A nanobody against a Streptomyces acyl carrier protein

The starting design was a nanobody (VHH) of 115 residues, set against an acyl carrier protein from Streptomyces. Residues are numbered sequentially along each chain, not by an antibody scheme. All structures and outcomes described here were computed, and none was confirmed by experiment.

Target: MPEQEILDRLAELIREQTEFTGAITADTAFRRDLDMDSLSTVELISATERVFDVLIPYEELDDFGSVGELAGYVAKLRTG

Starting design: QVQLQESGGGLVQAGGSLRLSCAASGSISGSHRTTWYRQAPGKQREWVATMFSDGITVYASSVEGRFTLSRDNAKNTVYLQMNSLKPEDTAVYYCNLRDNGVDYWGQGTQVTVSS

Structure prediction before any mutation:
Amino acid sequence: MPEQEILDRLAELIREQTEFTGAITADTAFRRDLDMDSLSTVELISATERVFDVLIPYEELDDFGSVGELAGYVAKLRTG
Amino acid sequence: QVQLQESGGGLVQAGGSLRLSCAASGSISGSHRTTWYRQAPGKQREWVATMFSDGITVYASSVEGRFTLSRDNAKNTVYLQMNSLKPEDTAVYYCNLRDNGVDYWGQGTQVTVSS
Repeated sequence: MPEQEILDRLAELIREQTEFTGAITADTAFRRDLDMDSLSTVELISATERVFDVLIPYEELDDFGSVGELAGYVAKLRTG
Repeated sequence: QVQLQESGGGLVQAGGSLRLSCAASGSISGSHRTTWYRQAPGKQREWVATMFSDGITVYASSVEGRFTLSRDNAKNTVYLQMNSLKPEDTAVYYCNLRDNGVDYWGQGTQVTVSS
């Protein structure tokens, strides 16, 4: 799955989980732009694991800063 | 306490290369991630690249194929090799290290790419 398709699917999950209605890009920051705290981010990452059938290591669950960072990581897990 | 020192910035002609270093000192766990950001005057800070604790590297699309992360664990240093530099890469580059949920930041290093 191309990284852009992953990013688009993450944007859908974000809109389902939050009130955000603006544009979501690779540079969109979870805290700065989406006002997500650590719990909300972990919940998104858990949904991401289910949707993409990947396992994101525990030490990384709270460490994603932007949508692009998460999308890139998921892409690497699916090809690696 | 962790202290971060960026180095390797400077002035370079378009098409040139620079290697940035982010050296960490102090007590860090064996499981941390390092992220490079950059900020040009008057713009928001932009994500550039991340090396996760498991060694996976990810890059912003504007730099993928040109920038490469590497790590020297013995020196607690992450490097950003920047090739085929463009004037739009001009910015202050910041290193962020996250260890057990705590963020540490360096002071930044200036990269200037002239045409």

The nanobody sat on a largely acidic surface formed by helices and an adjoining loop. In CDR2, F52 lay against the target's E60, F64, E69 and Y73, while T50, S53 and D54 made hydrogen bonds to the target's E69, E60 and Y73, respectively. The binder's I56, T57 and V58 ran along the target helix bearing G72, Y73 and K76. R33 of CDR1 formed a salt bridge with the target's E69, and R98 of CDR3 formed one with its D63. From the framework, W47 rested on the target's G68 and E69, and Q44 and R45 met its R32. Each step below was made on the baseline, meaning the best design up to that point, and compared with it.

Step 1. The replacement D54E in CDR2 gave a predicted loss. The aspartate had hydrogen-bonded to the target's Y73 while lying close to the like charge of its E60. Glutamate carries the same charge on a longer arm, which may have disturbed that bond or worsened the repulsion. The variant could not be placed reliably on the target, so neither idea could be checked. D54 stayed.

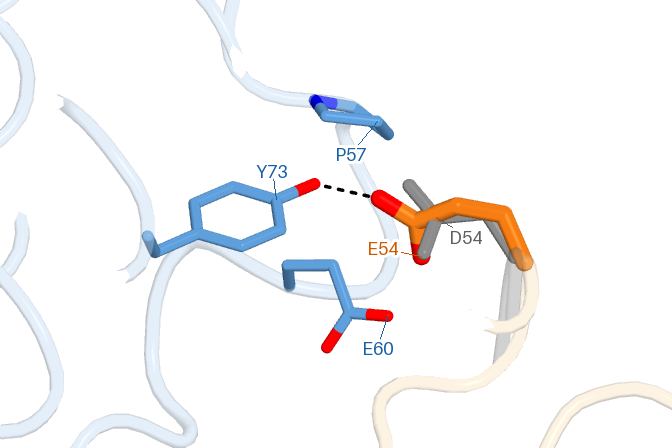
D54E beside the target's P57, E60 and Y73, with the old side chain in gray, the new one in orange and target residues in blue. Throughout, dashed lines are the polar contacts of just the one model drawn; the text goes by what most predictions agree on, which may be fewer bonds.

Step 2. H32R in CDR1 and T57L in CDR2, made together, left predicted affinity about the same. Neither histidine nor arginine at binder position 32 held a steady contact. Position 57 bonded to the target's K76 through its backbone, which leucine supplied as well as threonine. Nearby, I56 came to touch the target's L77, while the binder's D103 approached the like charge of the target's D63. Neither replacement was kept.

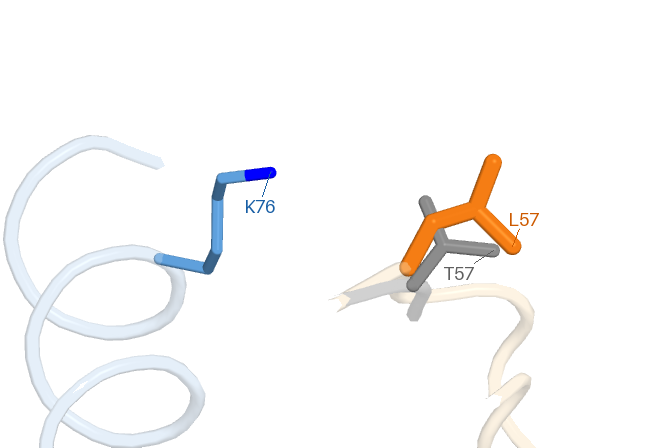
T57L shown with the target's K76.

Step 3. With S53R in CDR2, predicted affinity rose. Serine had bonded only to the target's E60, through both backbone and side chain. Arginine kept the backbone bond, lay along the target's E59 and E60, hydrogen-bonded to the backbone of E59 and formed a salt bridge with D63. A long side chain with a positive tip appeared to suit this acidic patch, reaching partners that serine could not. This design became the baseline.

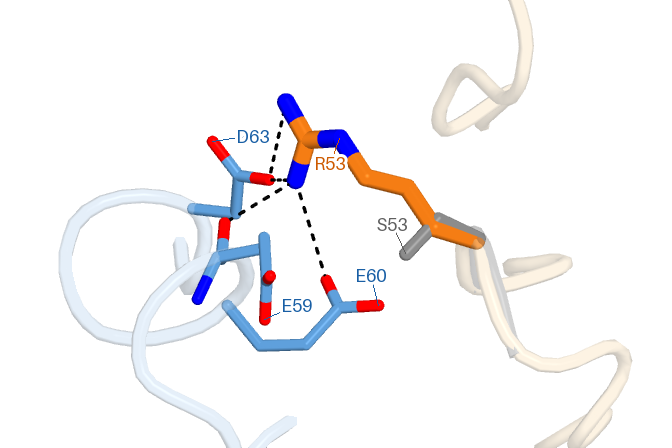
S53R with the target's E59, E60 and D63.

Step 4. R98S in CDR3 brought a predicted gain. The arginine had pressed against the target's D63 and formed a salt bridge with it, whereas serine offered that residue a simple hydrogen bond. Elsewhere, R33 gained a salt bridge with the target's E60 and V58 reached its Y73. F52 lost touch with the target's E69, and D54 was no longer close to E60. With R33 and R53 already at D63, another arginine may have crowded the site, and removing it perhaps let the neighbors settle better. S98 was carried forward.

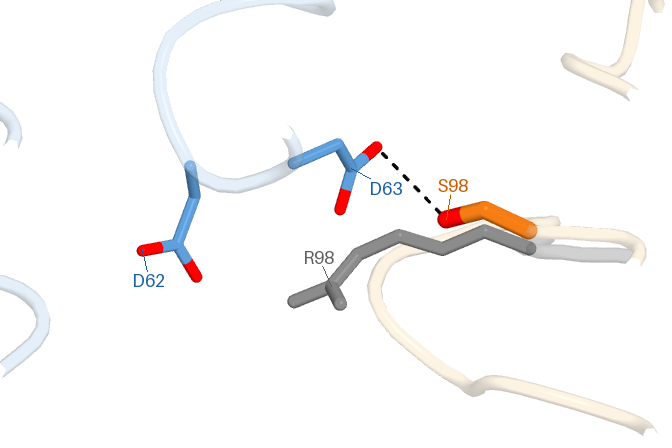
R98S with the target's D62 and D63.

Step 5. A large predicted loss followed T50Y in CDR2. Threonine had sat against the target's E69 and hydrogen-bonded to it. Tyrosine also has a hydroxyl, but at the far end of a bulky ring that probably found no room between the two proteins. No dependable binding arrangement emerged, and the baseline kept T50.

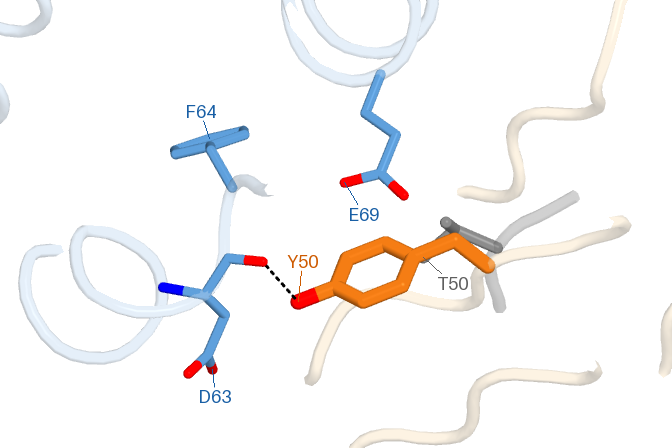
T50Y with the target's D63, F64 and E69.

Step 6. R53K made no appreciable difference to predicted affinity. Like arginine, lysine lay along the target's E59 and E60, made the hydrogen bonds to both and paired with D63, although it lacked the salt bridge that arginine by then had with E60. In this setting either long, positive side chain seemed to serve. R53 remained.

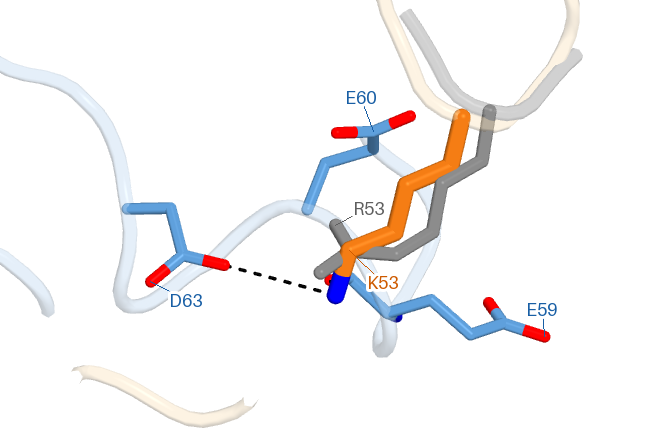
R53K with the target's E59, E60 and D63.

Step 7. Predicted affinity also held level with R33K in CDR1. Arginine had formed salt bridges with the target's E60 and E69 and rested on its D63. Lysine kept the link to E69 but exchanged E60 for D63, adding a hydrogen bond to the backbone of the latter. One acidic partner apparently made up for another, and the baseline was unchanged.

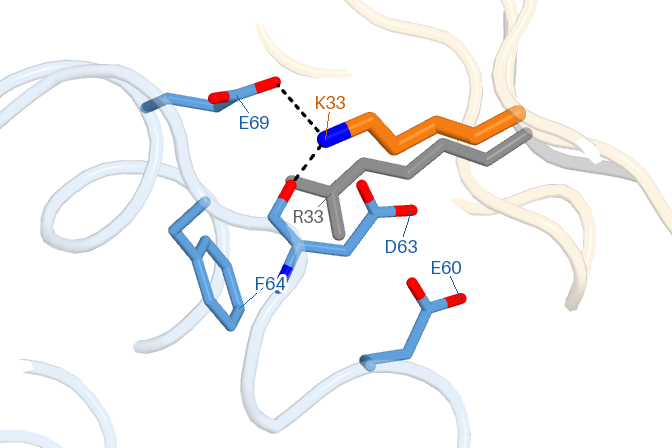
R33K with the target's E60, D63, F64 and E69.

Step 8. V102I in CDR3 produced neither a predicted gain nor a predicted loss. Valine had no lasting contact with the target, and the slightly larger isoleucine found none either. The extra hydrophobic surface presumably had nothing to bury itself against. V102 stayed.

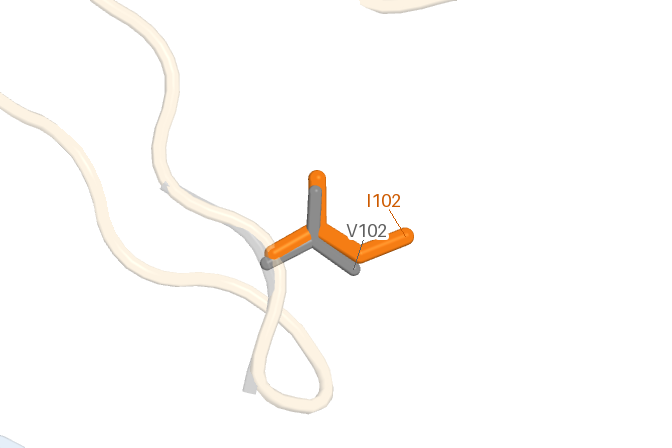
V102I, with no target residue near enough to be drawn.

Step 9. T57L, this time alone, left predicted affinity essentially where it was. The backbone hydrogen bond to the target's K76 persisted, and the leucine side chain added no contact of its own. As in step 2, the position seemed to work through its main chain. Threonine was retained.

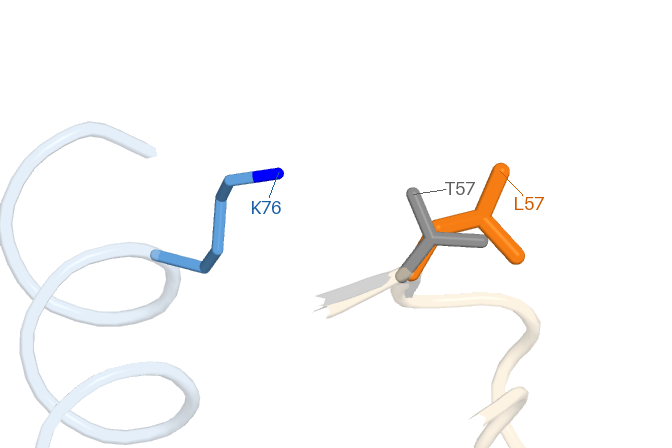
T57L next to the target's K76.

Step 10. Predicted affinity fell sharply with R53G. Glycine preserved only the backbone hydrogen bond to the target's E60. The packing along E59 and E60, the bond to the backbone of E59 and the salt bridges with E60 and D63 all disappeared, and the binder's R33 lost its own bridge to E60. The value of this position evidently lay largely in its side chain, though the added flexibility of glycine may also have unsettled the loop. The replacement was dropped.

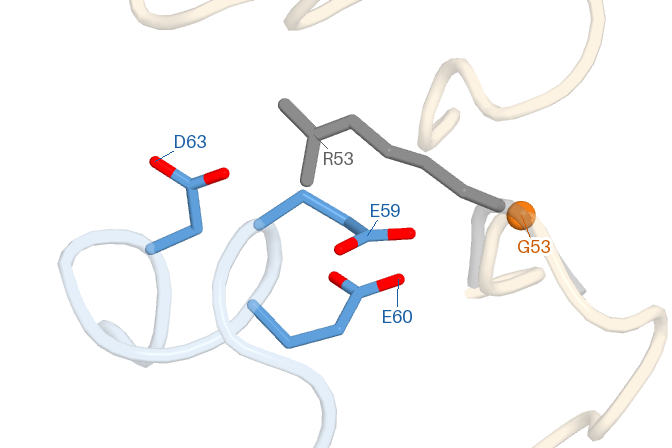
R53G with the target's E59, E60 and D63.

Step 11. The pair R33K and T50P gave a predicted gain. K33 bridged to the target's E69 and bonded to the backbone of D63, without arginine's bridge to E60. P50 still rested on E69 but lacked threonine's hydrogen bond. The wider interface shifted: W47 bonded to the backbone of the target's A26, F52 reached D63, and the backbone of D54 bonded to E60. Meanwhile Q44 and R45 let go of the target's R32, and R53 lost its bridge to E60. R33K alone had been neutral on this baseline, which points to proline, either by itself or in concert with lysine. Its compact, rigid ring may have favored a better seating of CDR2. Both replacements entered the baseline.

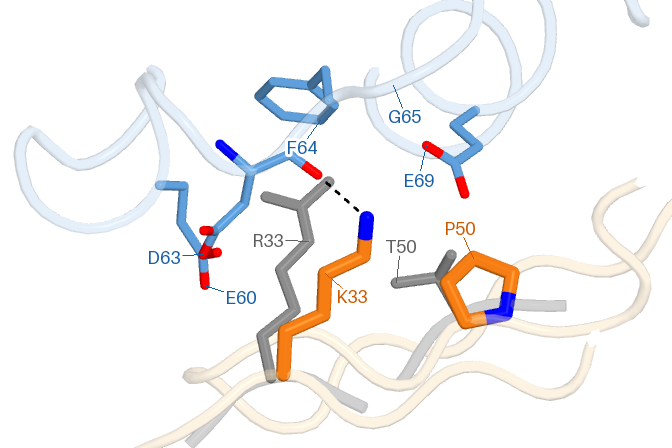
R33K and T50P with the target's E60, D63, F64, G65 and E69.

Step 12. N100R in CDR3 was neutral for predicted affinity. Neither asparagine nor arginine engaged the target in any steady way. Added positive charge seemed to be of little use, even against an acidic protein, when it had no partner within reach. N100 was kept.

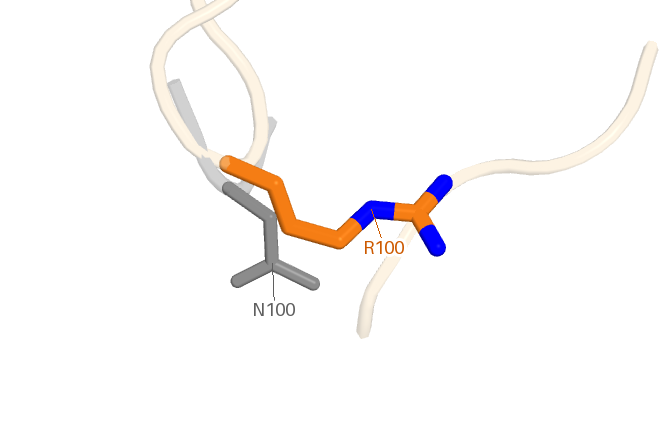
N100R, with no target residue close enough to appear.

Step 13. R53K was tried again, now alongside K33 and P50, and predicted affinity rose. Lysine preserved arginine's packing on the target's E59, E60 and D63 and its hydrogen bonds, and it formed salt bridges with both D62 and D63, where arginine had paired with D63 alone. In step 6 the same replacement had given up a bridge to E60 and gained none. Here that bridge was already gone and a new partner was available, which plausibly explains the different result. K53 joined the baseline.

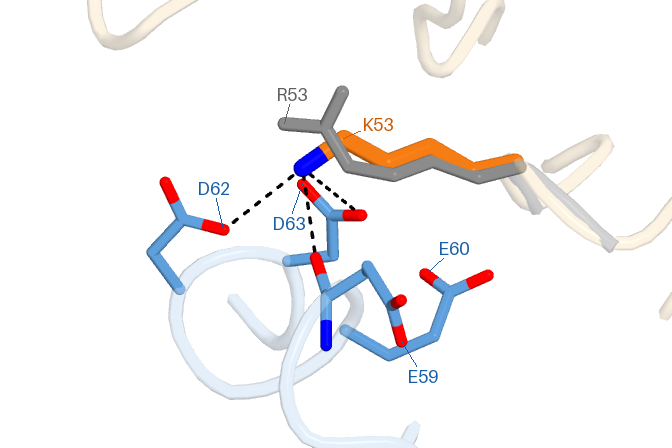
R53K with the target's E59, E60, D62 and D63.

Step 14. K53A combined with D54H caused a large predicted loss. Alanine kept only the backbone bond to the target's E60, giving up lysine's packing and salt bridges. Histidine removed the like-charge pairing with E60, hydrogen-bonded to that residue and touched the target's P57 and E59, but it abandoned aspartate's contacts with Y73. The stripping of position 53 resembled step 10 and was a likely contributor, although the effects of the two replacements could not be separated. Neither was kept.

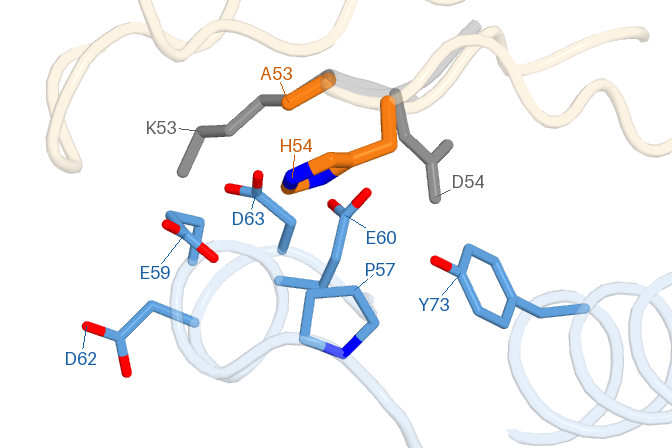
K53A and D54H with the target's P57, E59, E60, D62, D63 and Y73.

Step 15. With F52I in CDR2, predicted affinity fell steeply. The phenylalanine ring had lain among the target's E60, D63, F64 and Y73, in the middle of the interface. Isoleucine is also hydrophobic, but it is smaller and branched, and probably could not match the broad, flat contact with the aromatic F64 and Y73. The variant had no trustworthy modelled position on the target, and F52 stayed.

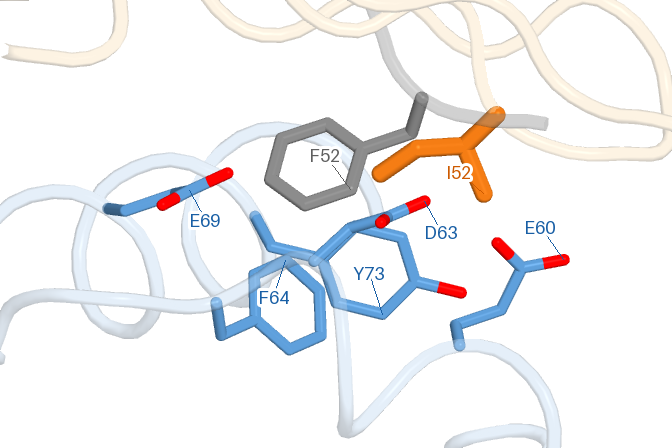
F52I with the target's E60, D63, F64, E69 and Y73.

Step 16. P50H together with D54H led to a large predicted loss. Proline had fitted against the target's E69, and aspartate had engaged its Y73 and E60. The way the variant sat was too uncertain for new contacts to be read. A bulky ring at position 50 recalled step 5, and H54 had been separated from Y73 in step 14, so either replacement or both could have been responsible. The baseline stood.

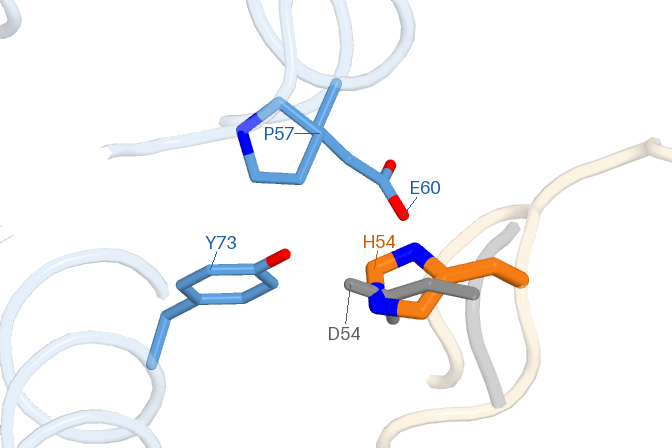
D54H with the target's P57, E60 and Y73.

The best design overall was the one from step 13, which differed from the start by R33K, T50P, S53K and R98S. It showed a large predicted gain over the starting design, and its interface was modelled with confidence.

Final design: QVQLQESGGGLVQAGGSLRLSCAASGSISGSHKTTWYRQAPGKQREWVAPMFKDGITVYASSVEGRFTLSRDNAKNTVYLQMNSLKPEDTAVYYCNLSDNGVDYWGQGTQVTVSS

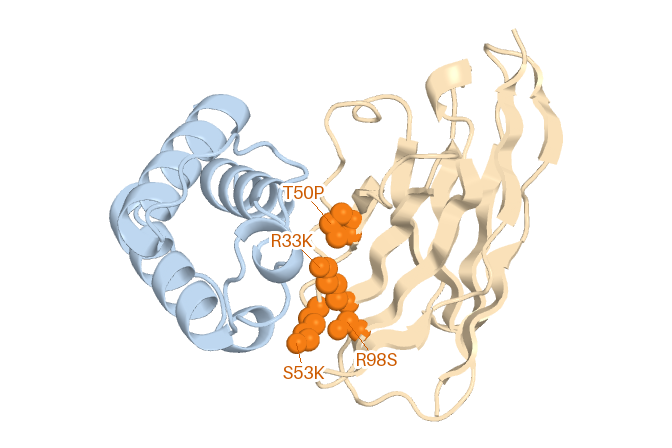
The whole final complex, with the target in pale blue, the binder in pale orange and the side chains that differ from the start as orange spheres.

Taken together, the predictions favored an interface carried mainly by CDR2, with an aromatic center and well-placed positive charges around it. At binder position 52 they favored phenylalanine, against the target's F64 and Y73. Position 53 called for a long, positive side chain lying along the target's E59 and E60, best of all a lysine that reached both D62 and D63. Position 33 accepted arginine or lysine as a partner for the target's E69, and position 50 suited a compact residue, with proline preferred in the company of K33. Aspartate remained the best residue tried at 54, bonded to the target's Y73 despite the nearby E60. The binder's W47, I56 and V58 supplied further packing, and position 57 contributed through its backbone.

The predictions argued against bulky aromatic rings at 50, isoleucine at 52, very small residues at 53 and a longer acid at 54. They also preferred serine to arginine at 98, and were indifferent to the replacements at binder positions 32, 100 and 102, which made no steady contact. Positive charge was favored where it could reach an acidic partner without apparent crowding.